User: Which surface does this minibinder cover? Its target is a CBS domain-containing protein from Streptosporangiaceae.

Target: MPHTVEEVMTRDPVTLPEEATVVKAAKLMRDRGIGDVLVVGDGRLRGLVTDRDIVVRAVAEGRDLATTPLATLCTCDVVTVGPDHDVAEAARLMREKDVRQLPVVVDGRPIGVVALADLTLALTPGDTPDDARGLTPGDAPGLTPTPDRVSGRAPAPA

Starting binder: SSEEERERLLEEFRRRAKALYERLKNASPEEREEVKEEFAELFREFGERYFDIFPPSELILVVIELQR

The two are predicted to dock like this:
């Protein structure tokens, strides 16, 4: 049974530099099927930009998306974990912070991303049978990318 | 068909986003807040209803084209 984040994380996290534009972020999100990207500067994590951040802080503000740098949109208080942290600690932190993914960093450098789905598989090491689905379908929809992330928790439509 | 409905909804999204951009050009501070809320609602409506077809990143790219 895996004990650390490093054992279950996805390596080679999706990142863009601070000076990259919203256009680059949107294309990368589309091409990778993701709703957020890590923003780096000088090789270190500077923040996180989500599709919701782009909508609320750039689109809705009428900014020129082809020239808007990610540095002006990102949130720098990103919750992270180290590679040596327990998978149980990461899962608890995700629940406490209401996030479905955590960047894995070493000395400020992002080296991976761990998602709730990764932790679910680690906690039920078989072929992810009905037990995994019993944990996921009803109260943890994080096995796939969803709009139910912290930044994407939408207000009620009505 | 779902392809025909997708195309119709995408055209509706373009029309509504374009209208919001036109309002933003001459918006007062109060109108800007209204437009911001309407953009968020537009994206939420389309993203939640058709997430598998209209992920938010694709809708953002559509808006980028409208700015040109």
């Amino acid at each position: 049974m895996p004990h650390t984040v490093e054992e279950v994380m996805t390596r080679d996290p999706v990142t863009l530099p601070e000076e990259a534009t919203v256009v680059k972020a949107a294309k990368l999100m589309r091409d990778r099927g993701i709703g957020d990207v890590l923003v780096v500067g000088d090789g270190r994590l500077r923040g996180l930009v989500t599709d919701r951040d782009i909508v609320v802080r750039a689109v809705a503000e009428g900014r020129d998306l082809a020239t808007t740098p990610l540095a002006t949109l990102c949130t720098c208080d990103v919750v992270t974990v180290g590679p040596d942290h327990d998978v149980a600690e990461a899962a608890r932190l995700m629940r406490e912070k209401d996030v479905r993914q955590l960047p894995v960093v070493v000395d400020g450098r992002p080296i991976g991303v761990v998602a709730l789905a990764d932790l679910t598989l680690a906690l039920t090491p078989g072929d992810t049978p009905d037990d995994a689905r019993g944990l996921t379908p009803g109260d943890a929809p994080g096995l796939t990318p969803t709009p139910d992330r912290v930044s994407g928790r939408a207000p009620a439509p009505a | 068909s779902s392809e025909e409905e997708r195309e119709r909804l995408l055209e509706e999204f373009r029309r509504r986003a374009k209208a919001l951009y036109e309002r933003l050009k001459n918006a007062s501070p109060e109108e800007r807040e209204e437009v911001k809320e309407e953009f968020a609602e537009l994206f939420r409506e389309f993203g939640e209803r058709y997430f598998d077809i209209f992920p938010p990143s694709e809708l953002i790219l559509v808006v980028i084209e409208l700015q040109r």

Reply: It covers a mostly helical patch, around target Val23 to Arg30 and Asp51 to Glu61, plus the loop running on to Leu65. The patch mixes hydrophobic and charged side chains, and the 68-residue binder meets it mainly with helices 2 and 3. All structures and outcomes here are computed predictions, not measurements. Each step is compared with the template, meaning the best design so far.

User: Rate binder Ile60 to Tyr: helps, hurts, or neutral?

Reply: Hurts badly, by prediction. Ile60, on helix 3, nestles among target Ala26, Asp51, Ile54 and Val55. With tyrosine, the binder cannot be placed reliably, probably because the ring is too large for that hollow. Ile60 stays.

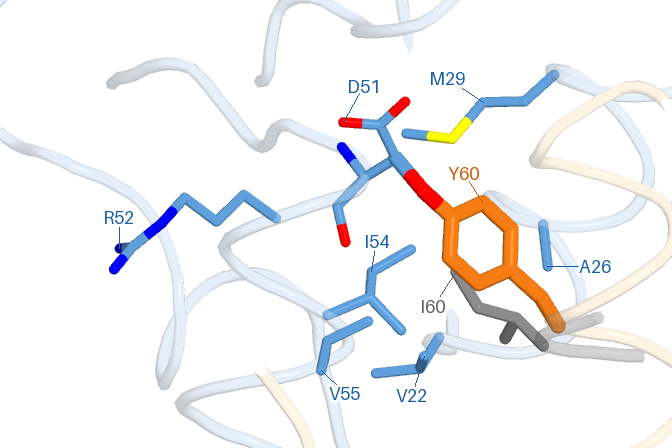
Binder Ile60 to Tyr, with the old side chain gray, the new one orange, and target residues including Ala26, Asp51, Ile54 and Val55 blue. Here and below, any dashes link polar atoms that lie close in one sampled model; a bond that most other predictions lack is treated as absent in the text.

User: Quick check on Tyr21 to Val, Phe39 to Met and Ser57 to Ala together: gain, loss, or wash?

Reply: A large predicted gain, and all three enter the template. On helix 1, position 21 gives up faint contact with target Val59 and Gly62. On helix 2, Met39 keeps target Val59 but drops Ala60. On helix 3, Ala57 still rests against target Met29 and Arg30, without serine's hydrogen bond to the Arg30 backbone. Slimmer side chains may let the helices seat better, but no single swap can take the credit.

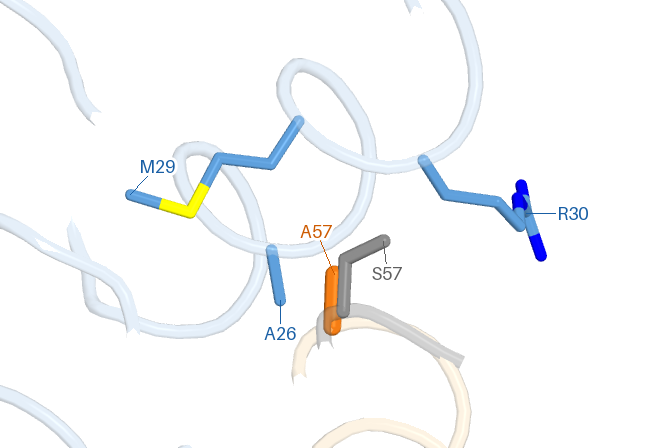
Binder Ser57 to Ala, beside target Ala26, Met29 and Arg30.

User: How would you describe the impact of Leu24 to Met on binding?

Reply: Positive, according to the prediction. Leucine on helix 1 only grazes target Gly62, whereas methionine settles against it. Its longer, flexible chain plausibly reaches this loop more easily. Met24 is carried forward.

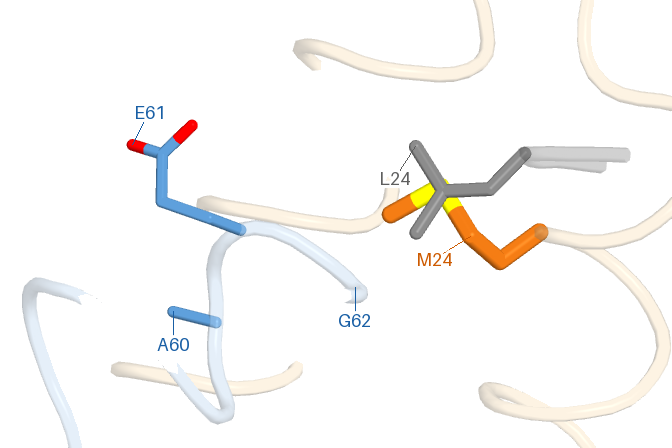
Binder Leu24 to Met, near target Ala60, Glu61 and Gly62.

User: Does Ala57 to Met make the binder stick better?

Reply: No, predicted binding is much worse. Methionine keeps target Met29 but loses Arg30, and the binder shifts. Its Ile60 leaves target Ala26, and its Arg68 approaches the similarly charged target Lys27. Space here appears tight, so Ala57 stays.

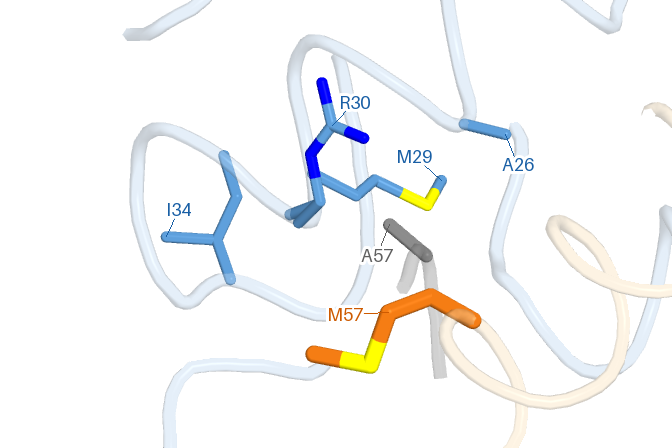
Binder Ala57 to Met, with target Ala26, Met29, Arg30 and Ile34.

User: Does Pro55 to Tyr help, hurt, or come out neutral?

Reply: Neutral, as modelled. This loop proline has no lasting target contact. Tyrosine reaches target Gly33 and the binder shifts position, with no net benefit. The template keeps proline.

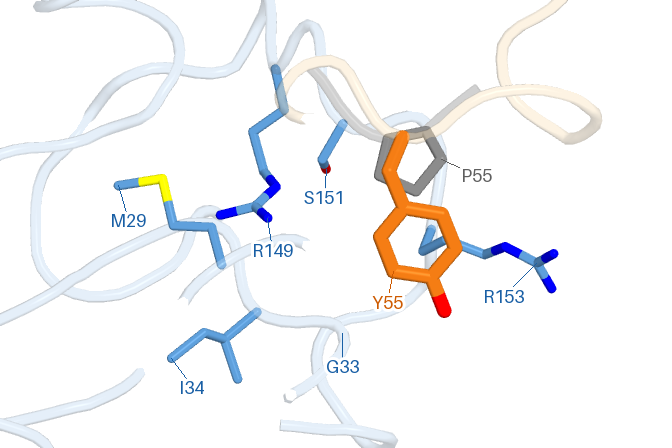
Binder Pro55 to Tyr, with target residues including Met29, Gly33 and Ile34.

User: Tyr50 to Val: gain, loss, or wash?

Reply: A predicted loss. Neither residue at this loop position steadily touches the target, so contacts do not explain it. Tyrosine might support the binder's own fold, and it is retained.

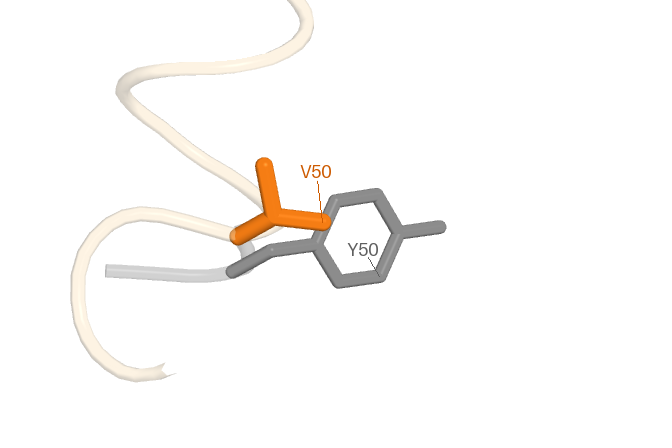
Binder Tyr50 to Val, with no target residue near enough to show.

User: What is the impact of Leu61 to Phe?

Reply: Strongly negative, by prediction. Both side chains lie against target Ala26, Lys27 and Arg30 from helix 3, but with phenylalanine the neighbouring binder Ile60 loses target Ala26. The rigid ring may prop the helix away from the surface. Leu61 stays.

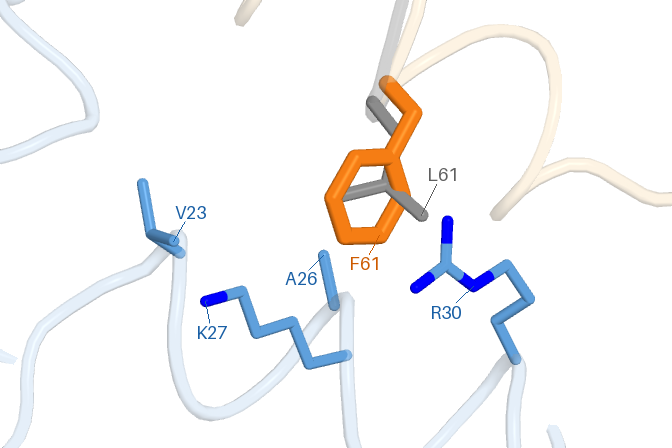
Binder Leu61 to Phe, facing target Val23, Ala26, Lys27 and Arg30.

User: Does Ala40 to Ile give a better hold on the target?

Reply: Yes, predicted binding improves. Alanine on helix 2 scarcely reaches target Ala60, while isoleucine sits against it, probably filling a gap with hydrophobic surface. Ile40 joins the template.

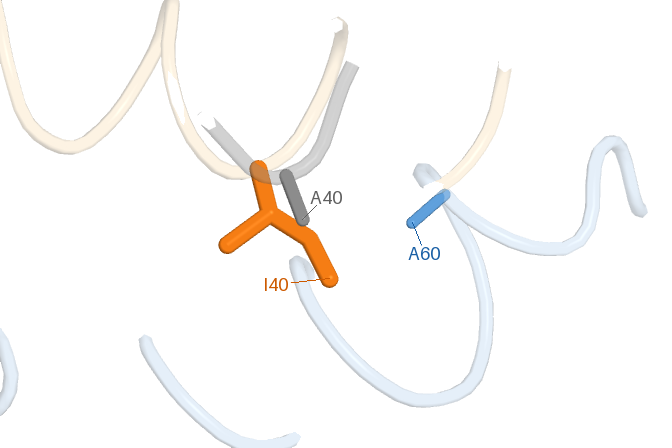
Binder Ala40 to Ile, opposite target Ala60.

User: Rate Phe51 to Gly: helps, hurts, or neutral?

Reply: Neutral, as computed. This loop phenylalanine touches target Pro145 and Pro147 in the starting design, but has no stable contact in the current template, and neither does glycine. The ring seems dispensable, though the template keeps it.

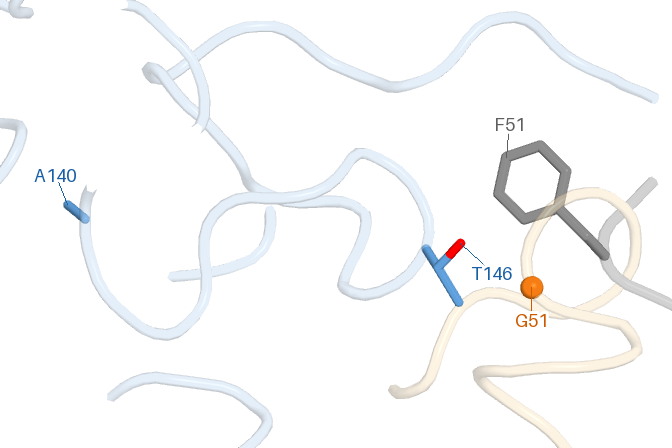
Binder Phe51 to Gly, with target Ala140 and Thr146.

User: Is Pro56 to Ile a gain, a loss, or a wash?

Reply: A predicted wash. At the start of helix 3, either residue meets target Asp51 and Leu143, so one nonpolar side chain apparently stands in for the other. Pro56 remains.

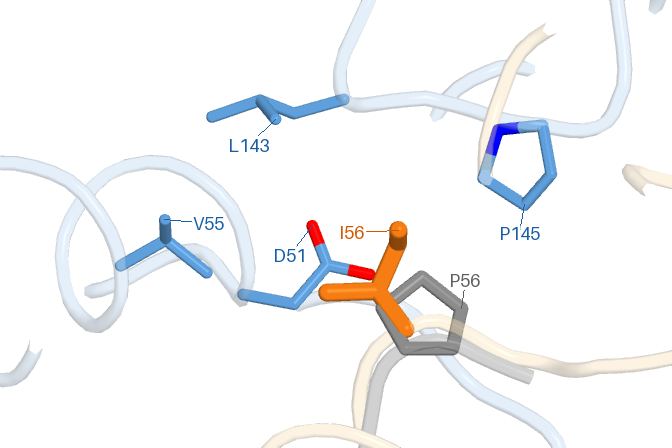
Binder Pro56 to Ile, near target Asp51, Val55, Leu143 and Pro145.

User: How does Gly47 to Ile affect binding?

Reply: Negligibly, in the prediction. Glycine on helix 2 has no regular partner, and isoleucine picks up target Leu143. That residue lies in a loop, which may be too mobile to reward the contact. The swap is not kept.

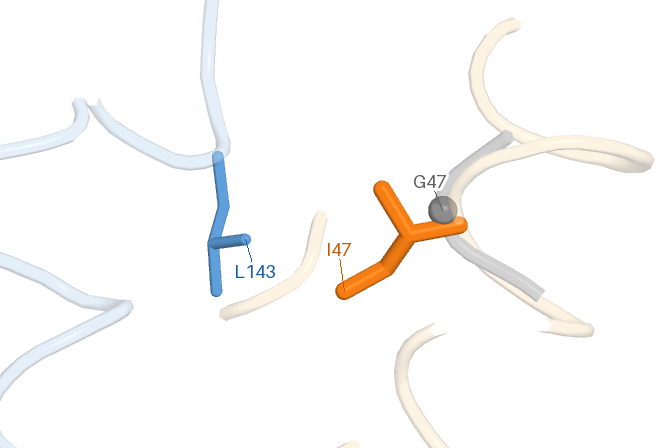
Binder Gly47 to Ile, beside target Leu143.

User: Does Gln67 to Ile make the binder stick better?

Reply: No, binding is expected to be far weaker. Near the end of helix 3, glutamine hydrogen-bonds to the backbone of target Arg63 and Leu65 and leans on Leu65. Isoleucine still touches Leu65, but its side chain cannot form those bonds, and binder Val63 loses that leucine too. The amide probably pins the helix to this loop. Gln67 stays.

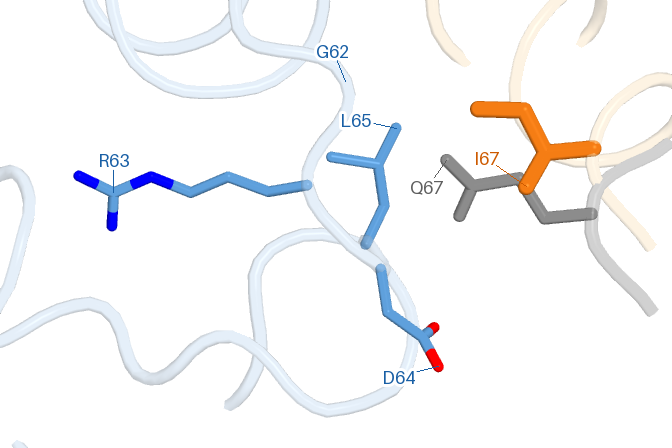
Binder Gln67 to Ile, alongside target Gly62, Arg63, Asp64 and Leu65.

User: Ile60 to Asn: helps, hurts, or neutral?

Reply: Hurts severely, as modelled. Isoleucine's fit among target Ala26, Asp51, Ile54 and Val55 gives way to an uncertain binding position. Burying a polar amide there is probably costly. Together with the tyrosine result, this suggests that both shape and hydrophobicity matter. Ile60 remains.

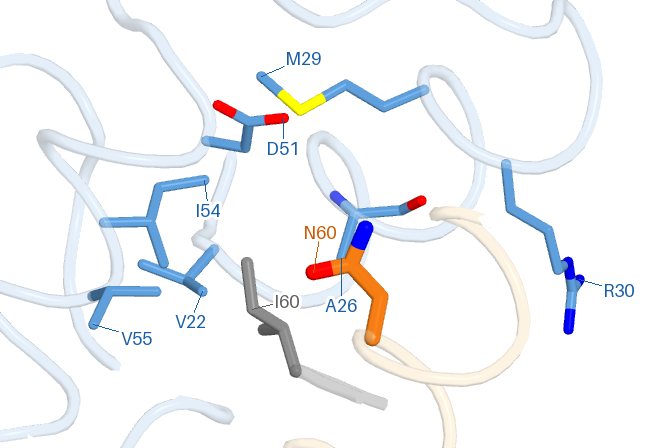
Binder Ile60 to Asn, overlaid on the template's pose among target residues including Ala26, Asp51, Ile54 and Val55.

User: Quick check on Phe43 to Ile, Gly47 to Trp and Phe51 to Val: gain, loss, or wash?

Reply: A large predicted loss. On helix 2, position 43 keeps target Val55 but loses Val59, and Trp47 gains target Asp51 and Val55. Position 51 still lacks a stable contact. The binder shifts, and although Gln67 gains a hydrogen bond to the target's Val59 backbone, Met39 leaves target Val59 and Ala60, and Ile60 leaves target Ala26. Tryptophan may act as a wedge, but its effect is not isolated. None is kept.

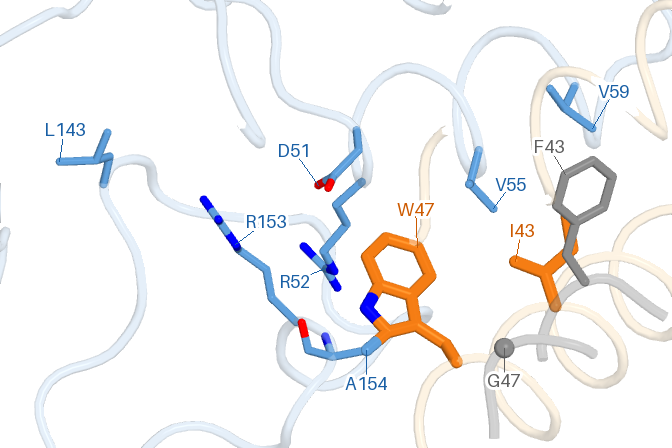
Binder Gly47 to Trp and Phe43 to Ile, with target residues including Asp51, Val55 and Val59.

User: How would you describe the impact of Ile40 to Tyr?

Reply: Negative, by prediction. Tyrosine trades isoleucine's contact with target Ala60 for Val56 and Leu143. Alanine seems too short for this spot and tyrosine too long, so the template keeps Ile40.

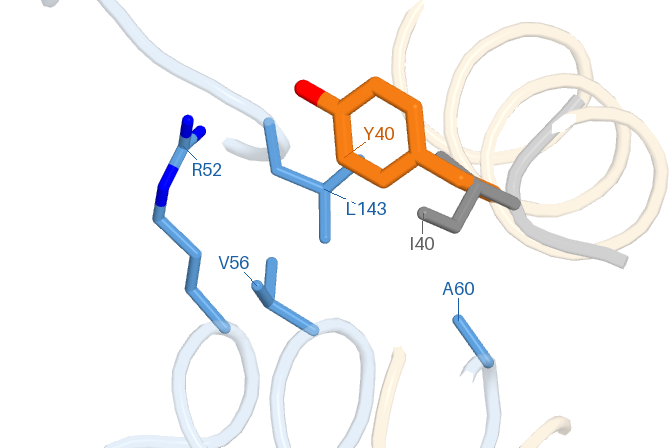
Binder Ile40 to Tyr, near target Arg52, Val56, Ala60 and Leu143.

User: Do Lys36 to Met, Phe43 to Ala and Ile64 to Phe together improve binding?

Reply: No, predicted binding falls sharply. Met36 on helix 2 still touches target Ala60 and Glu61, but lacks lysine's salt bridge to Glu61. Ala43 only brushes target Val55 and Leu143, where phenylalanine covers Val55 and Val59. Phe64 on helix 3 keeps target Val23 and Leu65 and adds Ala66. Lost charge pairing, lost packing or crowding could each contribute. The template is unchanged.

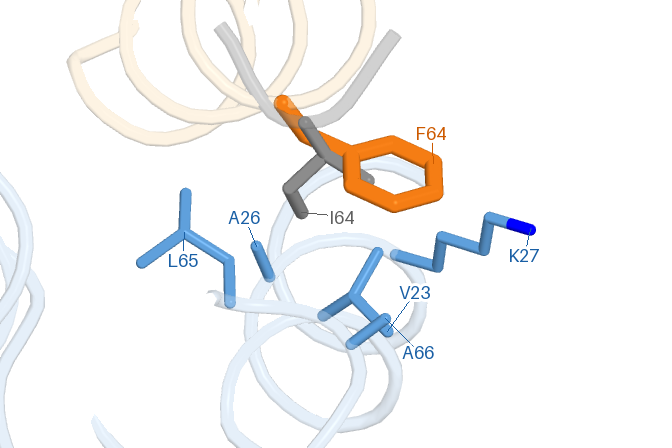
Binder Ile64 to Phe, with target residues including Val23, Leu65 and Ala66.

User: Rate Val21 to Tyr, Glu37 to Arg and Ile64 to Val as a set.

Reply: Neutral, as computed. The restored Tyr21 skims target Val59 and Gly62, position 37 on helix 2 has no stable contact either way, and Val64 preserves the contacts with target Val23 and Leu65. This hints that position 21 matters little to the earlier gain, although effects could cancel here. None is adopted.

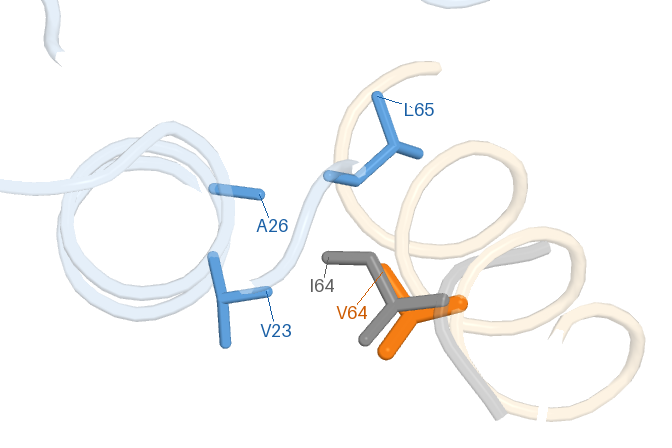
Binder Ile64 to Val, beside target Val23, Ala26 and Leu65.

User: Arg32 to Lys: gain, loss, or wash?

Reply: A predicted wash. Arginine on helix 2 hydrogen-bonds to the backbone of target Glu61, while lysine makes no lasting contact. That bond seems to add little, perhaps because water can replace it. Arg32 stays.

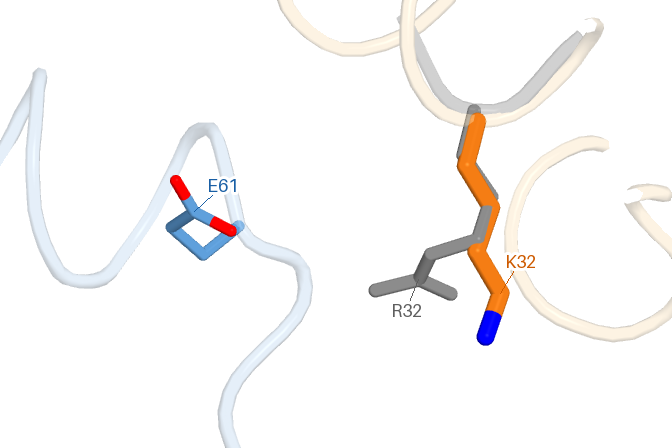
Binder Arg32 to Lys, near target Glu61.

User: What is the impact of Met39 to Arg, Leu61 to Asp and Gln67 to Thr?

Reply: Strongly negative, by prediction, with no dependable placement of the binder. In the template, Met39 covers target Val59 and Ala60, Leu61 meets target Ala26, Lys27 and Arg30, and Gln67 bonds to the target's loop backbone. Charges probably suit those packing sites poorly, and threonine may be too short for the bonds, but the effects cannot be separated. All three are dropped.

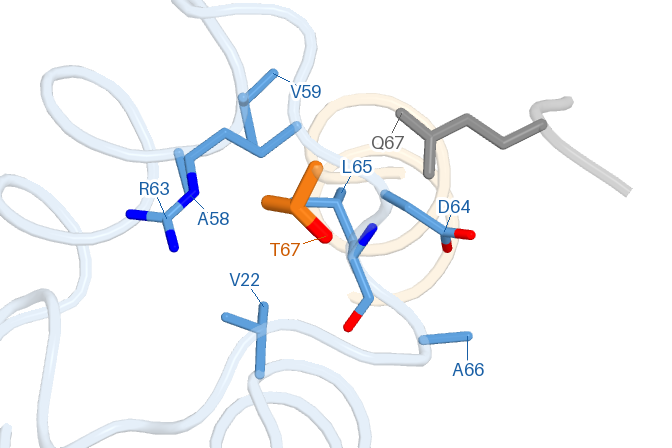
Binder Gln67 to Thr, overlaid on the template's pose near target residues including Val59, Arg63 and Leu65.

User: Which design comes out best overall?

Reply: The template carrying Tyr21 to Val, Leu24 to Met, Phe39 to Met, Ala40 to Ile and Ser57 to Ala. It is predicted to bind far better than the start, with a confidently modelled interface.

Final binder: SSEEERERLLEEFRRRAKALVERMKNASPEEREEVKEEMIELFREFGERYFDIFPPAELILVVIELQR

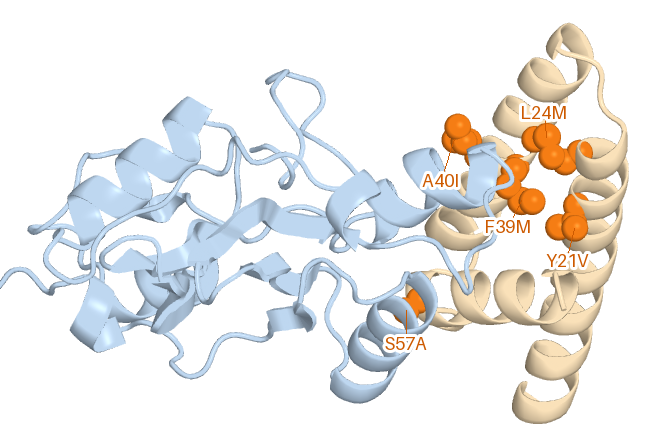
The whole final complex, with the target pale blue, the binder pale orange, and side chains that differ from the start as orange spheres.

User: What does this target want from a binder?

Reply: The predictions favor closely fitted aliphatic side chains on binder helix 3: isoleucine at 60 between target Ala26, Ile54 and Val55, leucine at 61 along target Lys27 and Arg30, and a small residue such as alanine at 57. Isoleucine at 64, or possibly valine, covers target Val23 and Leu65. Position 67 favors glutamine, whose amide can bond to the backbone of target Arg63 and Leu65.

On the binder's other helices, they favor moderate hydrophobic reach, with Met24 against target Gly62 and Ile40 against target Ala60. Binder Met39 and Phe43 over target Val59, and binder Lys36 paired with target Glu61, also look worth keeping, though that evidence comes only from combined swaps.

The predictions argue against aromatic rings at binder positions 40, 60 and 61, a long side chain at 57, a polar one at 60, and losing the amide at 67. They also favor keeping binder Tyr50 over valine, despite its lack of target contact. Extra contacts at the rim, from binder positions 55 or 47, bring no predicted benefit on their own, so the priority is to keep binder Ile60 fully seated.